Student: The surface in question is on the formate hydrogenlyase regulatory protein hycA from Raoultella terrigena: mostly one face of a helix, plus the loop that follows it and a second loop nearby. An antibody Fv, VH paired with VL, covers it. Here are the sequences, numbered straight along each chain rather than by an antibody scheme.
Target: MNNNTDLDTQAALIYQRKVHMDKLWNTYTMDLIQTITASERRYHHQVIPYQQNRLVVKLFGKINIEIVREECFGPIQIAYHVYPQDFASAAVPPSSIDRHGMLDGTTPVGDRQQVFAHYLTKLRLIYDRIIEVSFADEQP
Starting design: VH: EVQLVESGGGLVQPGGSLRLSCEASEITIRYRRMNWVRQAPGKGLEWVSIIYYSEYTDYADSVKGRFTISRDNSKNTMYLQMNSLRAEDTAVYYCARLAPDGYRLFWGQGTLVTVSS VL: QSVLTQPPSVSAAPGQKVTISCSGSSSNIGKYGVSWYQQLPGTAPKLLIYDNNKRASGIPDRFSGSKSGTSATLGITGLQTGDEADYYCGTYGDSGTRSVFGGGTKLTVL

Structure prediction before any mutation:
């Protein structure tokens, strides 16, 4: 009876899938790091060194957006957390990367320009919030 | 006092088009999220569309592809272009300004759109 | 989209207290603040309460709001005949960009 052989086969398959999804995440984040770094003066955003599964971007030296990988073994789920909380429009929609490397079904993670354009759509919502606060008078 | 005044409602045939306007006074709408919300006769409130400073827009599924929200900041006016109108689009259409906190809607008086043969 | 559930009607006598409930889910009321609007017959909606329990400017303290989990409540004390109106709760849908409203509650003051 070879129960360990079956479990070893399952473990290898799981590990191969994990490595594949980790590579997709790494490609996505490297595309962002490169395009954000190349455009720091244009958009006033800067990557902050951080640990695995999280990319942190500082905006105007004051606001952080954290781009967080939330799922280990399924499609990559991407959450966006903005700090401090009064600049979080809690409304930055989540995104996903499927096993084929497609961000939100339309954007290959290996296409750096499209990945950056996708990131800019998230950034617009945060910048809209900054504008609202910056030009808020005493009138609501 | 801040006011929002809607106009452009009226009677239109199914398949027709109509453009609503919302003119604001004593506030610059450029820096506010602006909404359209509608209310069919005898029914409740239904959110229709929103526009942001950056011109990011979103729409209710029932109107997506037929309605377009826009803004002319030089006239302090928001618009709703309604195409391919249907009977179920019959409603009072309200312009609603969202305060910067994202929780307070301030409403205009509404304009009636009737879609009927 | 009406994912928020309100009773269709409530009634009470002048001077009494009434509460109006608004039930949602973890994806709306559970995530976002709740606002309440009064719509008097033939008029536009008017903000009463925002961010669960804060009164809008000029709203008397006999109007109150609260939230617990995925439900919100509007309370009205000292009922007056002028309070006879439709009341709507409002918040955001899951994405946080789309407003959602309850179906409305007609308050009758008998």
């Amino acid at each position: 009876m070879n129960n360990n052989t079956d479990l070893d086969t399952q473990a290898a398959l799981i590990y191969q899938r994990k490595v594949h999804m980790d590579k997709l995440w790494n490609t996505y984040t490297m595309d962002l790091i490169q395009t954000i770094t190349a455009s720091e003066r244009r958009y006033h955003h800067q990557v902050i060194p951080y640990q695995q599964n999280r990319l942190v971007v500082k905006l105007f030296g004051k606001i952080n957006i954290e781009i967080v990988r939330e799922e280990c073994f399924g499609p990559i789920q991407i959450a966006y957390h903005v700090y401090p909380q009064d600049f979080a429009s809690a409304a930055v929609p989540p995104s996903s990367i499927d096993r084929h490397g497609m961000l939100d079904g339309t954007t290959p993670v290996g296409d750096r320009q499209q990945v950056f354009a996708h990131y800019l759509t998230k950034l617009r919502l945060i910048y809209d919030r900054i504008i609202e606060v910056s030009f808020a008078d005493e009138q609501p | 006092e801040v006011q929002l005044v809607e106009s452009g409602g009226g009677l239109v045939q199914p398949g027709g088009s109509l453009r609503l306007s919302c003119e604001a006074s004593e506030i610059t709408i450029r820096y506010r999220r602006m909404n359209w919300v509608r209310q069919a006769p005898g029914k409740g409130l239904e959110w229709v569309s929103i526009i942001y400073y950056s011109e990011y827009t979103d729409y209710a599924d029932s109107v997506k592809g037929r309605f377009t929200i826009s803004r002319d900041n030089s006239k302090n006016t928001m618009y709703l272009q309604m195409n391919s109108l249907r009977a179920e689009d019959t409603a009072v259409y309200y312009c609603a300004r969202l305060a910067p906190d994202g929780y307070r809607l301030f409403w205009g008086q509404g304009t009636l759109v009737t879609v009927s043969s | 989209q009406s994912v928020l559930t309100q009773p269709p009607s409530v009634s009470a006598a002048p001077g009494q207290k009434v509460t109006i409930s608004c039930s949602g889910s973890s994806s709306n009321i559970g995530k976002y603040g709740v606002s309440w609007y009064q719509q008097l017959p033939g008029t536009a909606p008017k903000l009463l309460i925002y961010d669960n329990n804060k009164r809008a400017s000029g709203i008397p303290d006999r109007f109150s709001g609260s939230k617990s989990g995925t439900s919100a409540t509007l309370g009205i004390t000292g009922l007056q005949t002028g309070d006879e109106a439709d009341y709507y709760c409002g918040t955001y849908g899951d994405s946080g960009t789309r407003s959602v409203f309850g179906g409305g509650t007609k308050l009758t003051v008998l």
What holds them together?

Tutor: Mostly VH. In CDR-H1, Tyr31 lies against target Ile131 and Phe135, the Arg32 side chain hydrogen-bonds to the backbone of target Gln139 and Pro140, and Arg33 forms a salt bridge with target Glu132 despite sitting near target Arg129. In CDR-H2, Tyr52 and Tyr56 cover target Leu125, while Ser54 hydrogen-bonds with target Asp128. CDR-H3 gathers around target Pro140. Remember that the structures and the outcomes are both computed; nothing here has been tested in the laboratory.

Student: Take four VH mutations at once: Tyr31→Leu in CDR-H1 and Arg97→Ile/Pro100→Trp/Arg104→Trp in CDR-H3. What's the binding outcome?

Tutor: A predicted reduction, so the template stays as it is. Before the change, Tyr31 covers target Ile131 and Phe135, the Arg97 side chain hydrogen-bonds to the backbone of target Pro140, and Pro100 and Arg104 both rest on that proline. The model finds no dependable placement for the replacements. Ile97 cannot make Arg97's side-chain hydrogen bond, which may contribute, but the four mutations can't be separated.

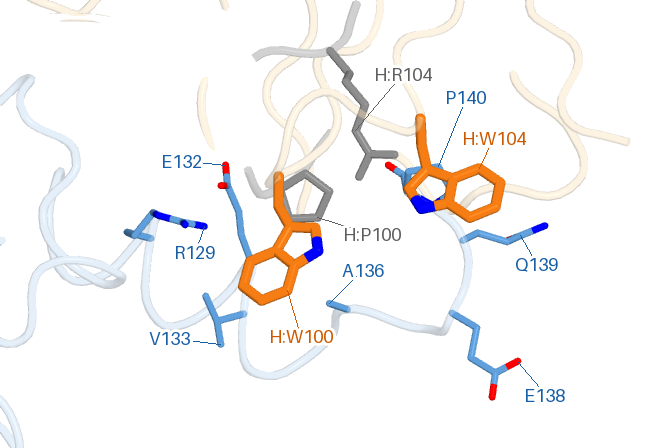
Close-up of VH Pro100→Trp/Arg104→Trp laid onto the template's pose, with old side chains gray, new ones orange, and target residues including Arg129, Ala136 and Pro140 blue. Throughout, dashed lines are the polar contacts of just the one model drawn; only those that persist from model to model count as bonds in the text.

Student: Next, VH Tyr52→Arg/Ser54→Thr in CDR-H2 with Ala99→Gln/Arg104→Lys in CDR-H3. Would that mutant be preferred over the template for engaging the target?

Tutor: No, the template is predicted to bind better, and it is kept. There, Tyr52 packs against target Leu125 and Asp128, Ser54 hydrogen-bonds with target Arg124 and Asp128, and Ala99 and Arg104 touch target Pro140. None of the new side chains gets a trustworthy position. Gln99 is bulkier than alanine and may crowd the proline, though that is only an inference, and any of the four could be responsible.

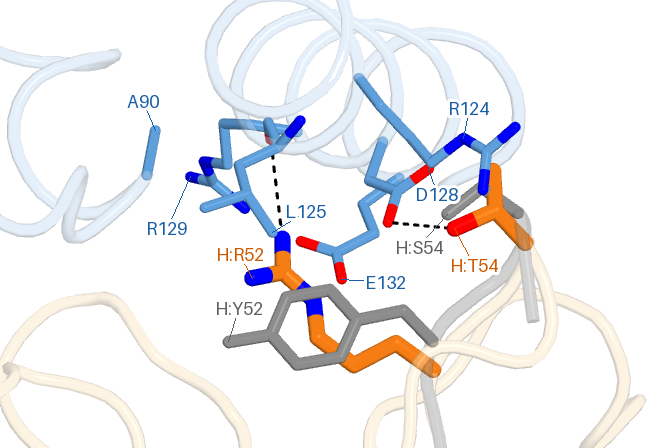
Close-up of VH Tyr52→Arg/Ser54→Thr, with target residues including Arg124, Leu125 and Asp128.

Student: Now one mutation in each chain: VH Pro100→Tyr in CDR-H3 and VL Thr97→Ile in CDR-L3. Would ordering this pair give me a better binder than I have now?

Tutor: Yes, a better binder by prediction, and it becomes the template. Position 100 keeps its backbone hydrogen bond to target Arg129, but where proline touched only target Pro140, Tyr100 also reaches target Glu132 and Ala136. In VL, Thr97 had only slight contact with target Ala91; Ile97 rests on target Pro93. VH Arg32 also picks up hydrogen bonds to the backbone of target Glu132 and Phe135, while VH Arg104 and Phe106 let go of Pro140. The larger side chains probably bury more surface, but the pair shares the credit.

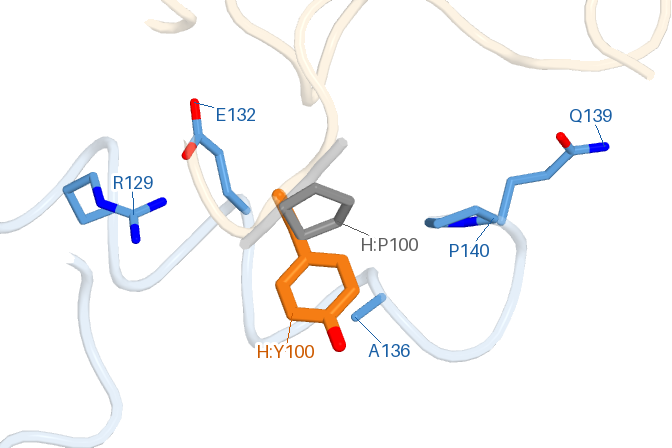
Close-up of VH Pro100→Tyr, with target residues including Arg129, Glu132, Ala136 and Pro140.

Student: VH Ile27, in CDR-H1, sits against target Gln139. Would Ile27→Trp be a gain or a loss for binding to the target?

Tutor: A predicted gain, and this mutant is the new template. Ile27 touches Gln139 alone; Trp27 covers both Gln139 and Pro140. A broad aromatic ring suits a proline surface, which is a reasonable inference for the improvement. Because this is a single mutation, the effect belongs to position 27.

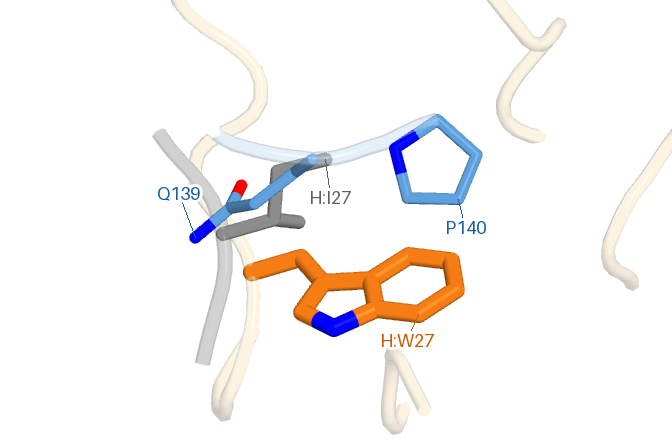
Close-up of VH Ile27→Trp beside target Gln139 and Pro140.

Student: Staying in CDR-H1, what is the net effect on binding when the template is altered to give the VH Arg32→Lys mutant? The positive charge survives.

Tutor: A large net loss in predicted binding, so the mutation is dropped. In the template, the Arg32 side chain hydrogen-bonds to the backbone of four target residues: Glu132, Phe135, Gln139 and Pro140. With lysine, the model no longer offers a reliable arrangement. Lysine has the charge but fewer hydrogen-bonding groups, so it probably can't satisfy as many partners.

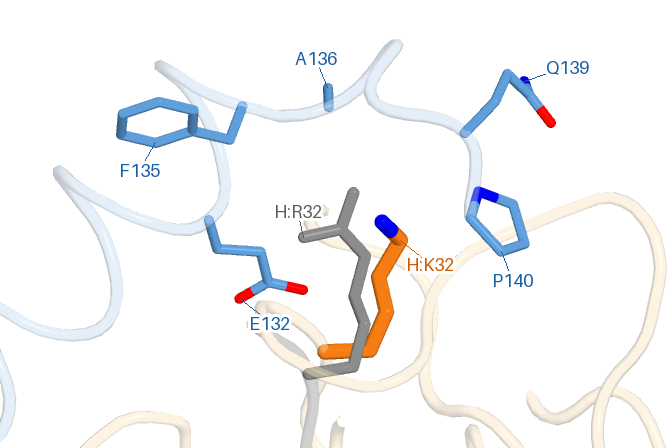
Close-up of VH Arg32→Lys, with target residues including Glu132, Phe135, Gln139 and Pro140.

Student: If it isn't too much trouble, could you let me know whether VH Arg33→Lys/Tyr52→Leu/Tyr56→Phe with VL Tyr32→Ser is likely to hurt the interaction with the target?

Tutor: Yes, it likely hurts it, and by a wide margin; the template is unchanged. The original residues give a salt bridge from VH Arg33 to target Glu132, packing by VH Tyr52 on target Leu125 and Asp128, packing by VH Tyr56 on Leu125, and contact between VL Tyr32 in CDR-L1 and target Ala91. The mutant's contacts are too uncertain to read. Leu52 gives up an aromatic ring and perhaps some packing with it, but the group can't tell us which mutation matters most.

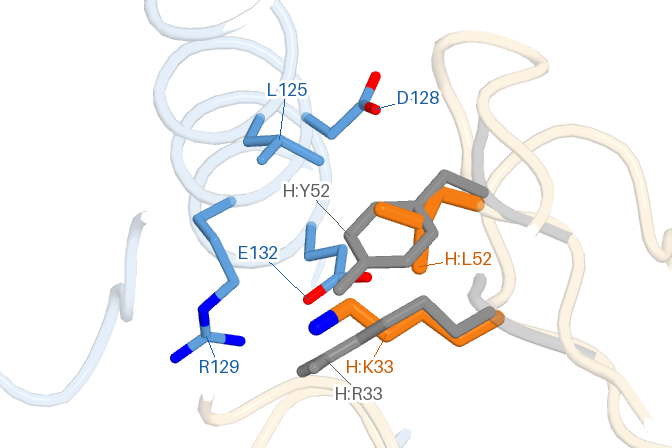
Close-up of VH Arg33→Lys/Tyr52→Leu laid onto the template's pose, with target Leu125, Asp128, Arg129 and Glu132.

Student: Another group: VH Tyr52→Ser/Tyr56→Asp in CDR-H2, VH Arg97→Tyr in CDR-H3, and VL Gly96→Leu in CDR-L3. What's the binding outcome?

Tutor: A large predicted reduction, and the template stands. Tyr52 and Tyr56 both pack on target Leu125, Arg97 hydrogen-bonds through its side chain to the backbone of Pro140, and VL Gly96 just grazes target Ala91. The model is unsure where any of the four replacements sits. Asp56 would set a charge against greasy Leu125, a plausible problem, yet the blame remains shared.

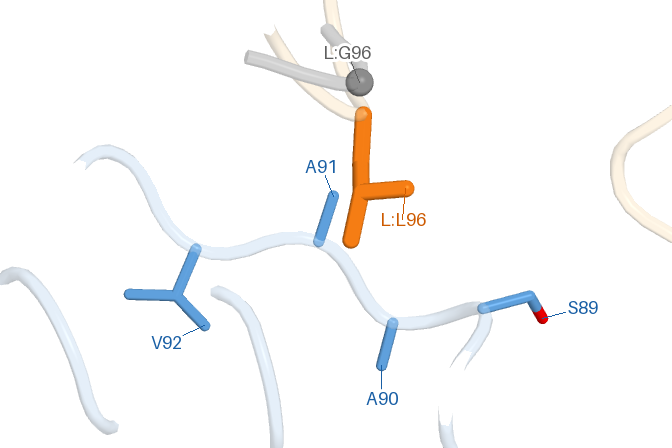
Close-up of VL Gly96→Leu laid onto the template's pose, near target Ser89, Ala90, Ala91 and Val92.

Student: Let me isolate that CDR-H2 position. Would the VH Tyr56→Leu mutant be preferred over the template for engaging the target?

Tutor: No; neither is predicted to bind better, and the template keeps its tyrosine. Tyr56 packs on target Leu125, while Leu56 packs on Leu125 and on neighboring Arg124. Leucine is greasy enough to preserve the main contact, so an aromatic ring doesn't seem essential here.

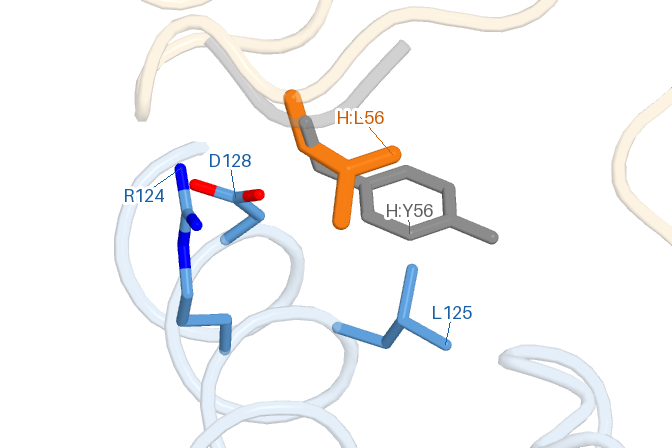
Close-up of VH Tyr56→Leu, with target Arg124, Leu125 and Asp128.

Student: Back to CDR-H1. Would ordering VH Arg33→Phe give me a better binder than I have now?

Tutor: No, a much worse binder by prediction, so the template carries on with arginine. Arg33 packs on target Glu132 and forms a salt bridge with it. For Phe33 there is no settled placement. Phenylalanine has no charge to pair with Glu132, the likeliest reason for the loss.

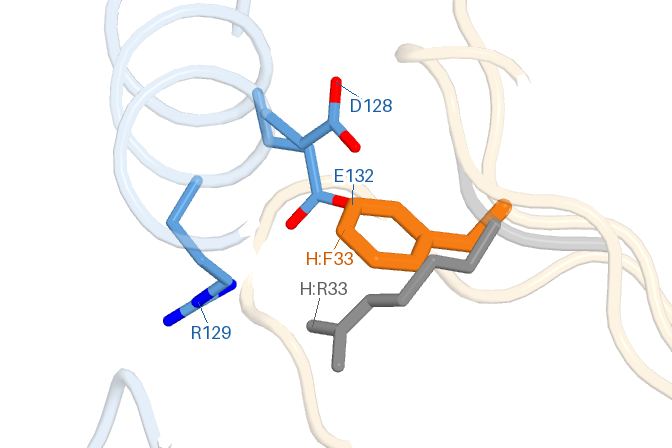
Close-up of VH Arg33→Phe laid onto the template's pose, with target Asp128, Arg129 and Glu132.

Student: Would VH Tyr52→Trp together with VL Ile97→Tyr be a gain or a loss for binding to the target?

Tutor: A predicted gain, and the pair enters the template. Tyr52 packs on target Leu125 and Asp128; Trp52 keeps both and adds target Ala90. VL Ile97 leaves target Pro93 and, as Tyr97, packs on Leu125 instead. VH Tyr53 gains contact with Asp128, while VL Tyr32 loses Ala91. The larger rings may cover more of the surface around Leu125, but neither mutation was tried alone.

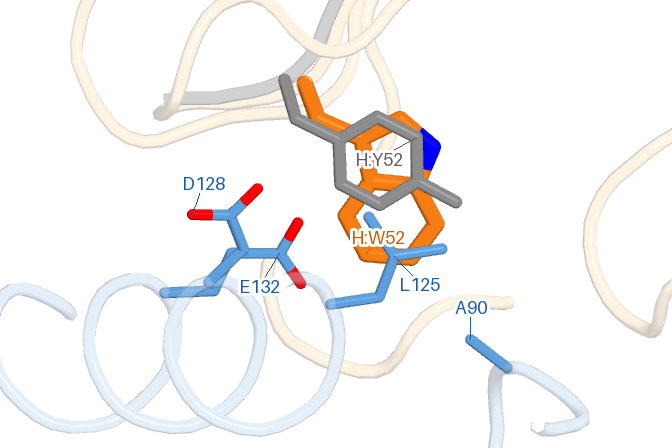
Close-up of VH Tyr52→Trp, with target Ala90, Leu125, Asp128 and Glu132.

Student: The template has changed since we looked at VH Arg32→Lys. What is the net effect on binding when it is altered to give that mutant now?

Tutor: Again a large net loss in predicted binding, and Arg32 is retained. It still hydrogen-bonds through its side chain to the backbone of target Glu132, Phe135, Gln139 and Pro140, and Lys32 still has no dependable pose. The same inference holds: charge alone doesn't replace arginine's several hydrogen-bonding groups. The new CDR-H2 and CDR-L3 side chains don't compensate.

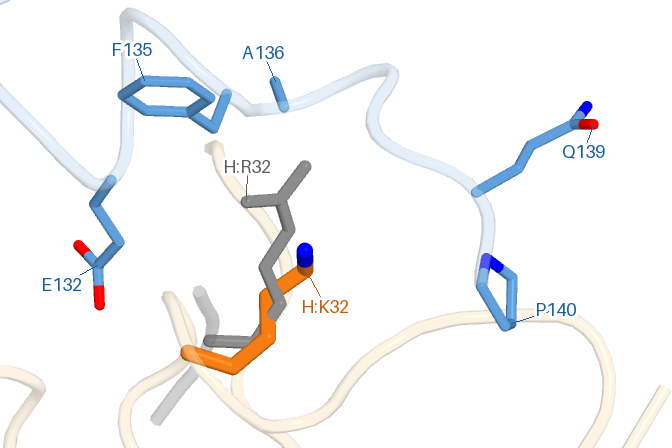
Close-up of VH Arg32→Lys in the updated template, with target residues including Glu132, Phe135, Gln139 and Pro140.

Student: Could you let me know whether VH Thr28→Ser/Tyr103→Phe with VL Ala56→Pro/Ser95→Met is likely to hurt the interaction with the target?

Tutor: No, it should actually help, according to the model, and all four mutations join the template. VH position 28, in CDR-H1, keeps its backbone hydrogen bond to target Gln139. VH position 103 in CDR-H3 and VL position 56 in CDR-L2 have no steady target contact before or after. VL position 95, in CDR-L3, keeps its backbone pairing with target Ala91, and Met95 adds packing on Pro93. That extra greasy contact may help, but the contacts can't exclude contributions from the others.

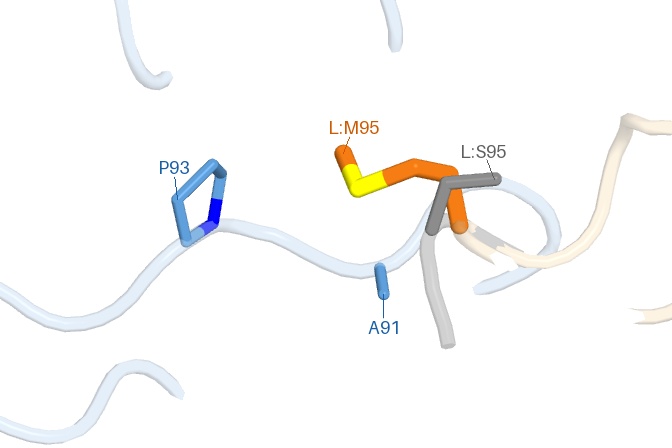
Close-up of VL Ser95→Met beside target Ala91 and Pro93.

Student: What's the binding outcome of VH Tyr100→Glu, in CDR-H3?

Tutor: A large predicted reduction; Tyr100 stays in the template. It hydrogen-bonds through its backbone to target Arg129 and packs its ring on target Ala136 and Pro140. The model can't place Glu100 with confidence. A charged side chain is a poor substitute for a ring against alanine and proline, which probably explains the drop.

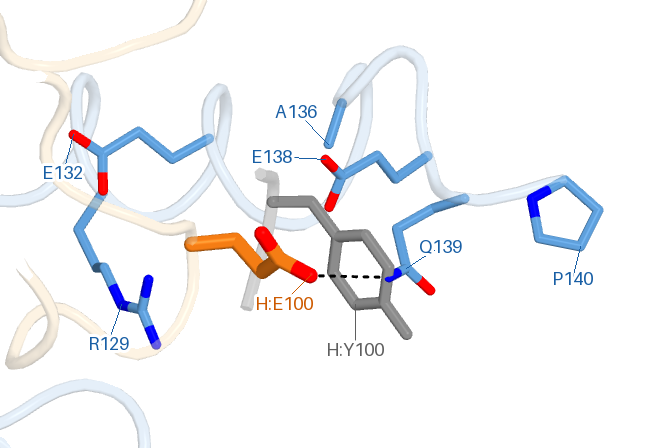
Close-up of VH Tyr100→Glu, with target residues including Arg129, Ala136 and Pro140.

Student: Would the VH Arg33→His mutant be preferred over the template for engaging the target? Histidine can at least hydrogen-bond.

Tutor: No, the template is predicted to bind far better and remains in place. Arg33's salt bridge with target Glu132 disappears, the binder adopts a different pose, and His33 hydrogen-bonds with target Asn26, outside the original site. Histidine is often uncharged near neutral pH, so it is probably a weaker partner for Glu132.

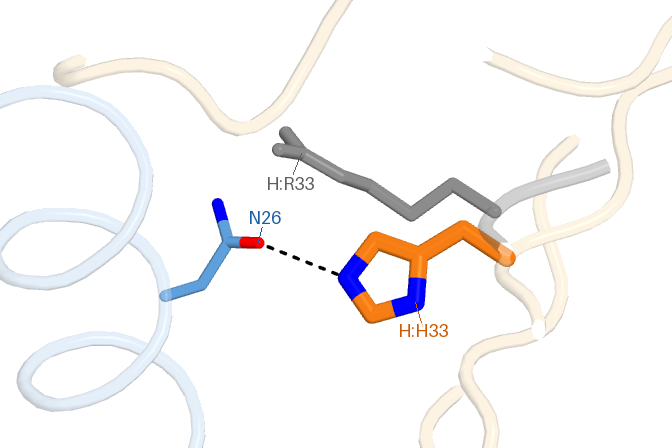
Close-up of VH Arg33→His near target Asn26, with the old binder laid onto the new pose.

Student: And VH Tyr100→Ile, which is greasy but has no ring? Would ordering it give me a better binder than I have now?

Tutor: No, a far worse binder by prediction, and the template is unchanged. Ile100 keeps the backbone hydrogen bond to target Arg129 and packs on Val133 and Ala136, but loses Pro140. In CDR-H1, Glu26 and Trp27 lose their contacts with Gln139, and Trp27 also leaves Pro140; a new backbone hydrogen bond from Arg33 to Glu132 doesn't make up for this. Isoleucine probably lacks the reach and flat ring needed to cover the same surface.

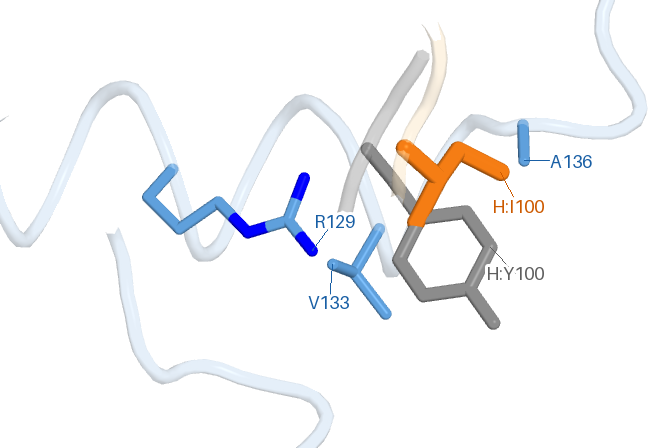
Close-up of VH Tyr100→Ile, with target Arg129, Val133 and Ala136 and the old binder laid onto the new pose.

Student: So which design is best overall?

Tutor: The template that took in VH Thr28→Ser/Tyr103→Phe and VL Ala56→Pro/Ser95→Met, on top of the earlier gains. It is predicted to bind far better than the starting design.
Best design: VH: EVQLVESGGGLVQPGGSLRLSCEASEWSIRYRRMNWVRQAPGKGLEWVSIIWYSEYTDYADSVKGRFTISRDNSKNTMYLQMNSLRAEDTAVYYCARLAYDGFRLFWGQGTLVTVSS VL: QSVLTQPPSVSAAPGQKVTISCSGSSSNIGKYGVSWYQQLPGTAPKLLIYDNNKRPSGIPDRFSGSKSGTSATLGITGLQTGDEADYYCGTYGDMGYRSVFGGGTKLTVL

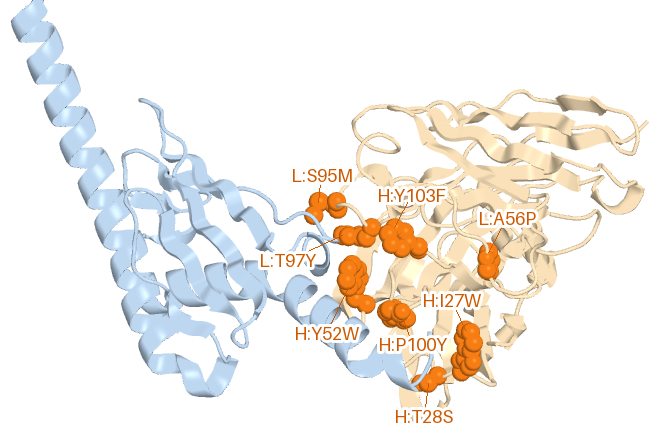
The whole complex, target pale blue and binder pale orange, with side chains that differ from the starting design as orange spheres.

Student: What does this target want from a binder, then?

Tutor: The predictions favor two arginines in VH CDR-H1 above all. Arg32 serves the exposed backbone at the helix end, and lysine fails there twice. Arg33 pairs with target Glu132; phenylalanine and histidine each fail alone, and lysine appears only in a losing group. Around target Gln139 and Pro140, they favor broad aromatics: Trp27, supported by a single mutation, and Tyr100, which clearly outperforms glutamate and isoleucine.

Over target Leu125, VH position 56 needs a greasy side chain, with tyrosine and leucine equivalent. Trp52 and VL Tyr97 look favorable as a pair, and VL Met95 as part of a group, so their separate merits remain open. VH Arg97 is worth keeping for its hydrogen bond to Pro140's backbone, though its replacements failed only in company. What the predictions advise against is trading either CDR-H1 arginine for a rough look-alike, or putting a charge or a smaller, ringless side chain at VH position 100.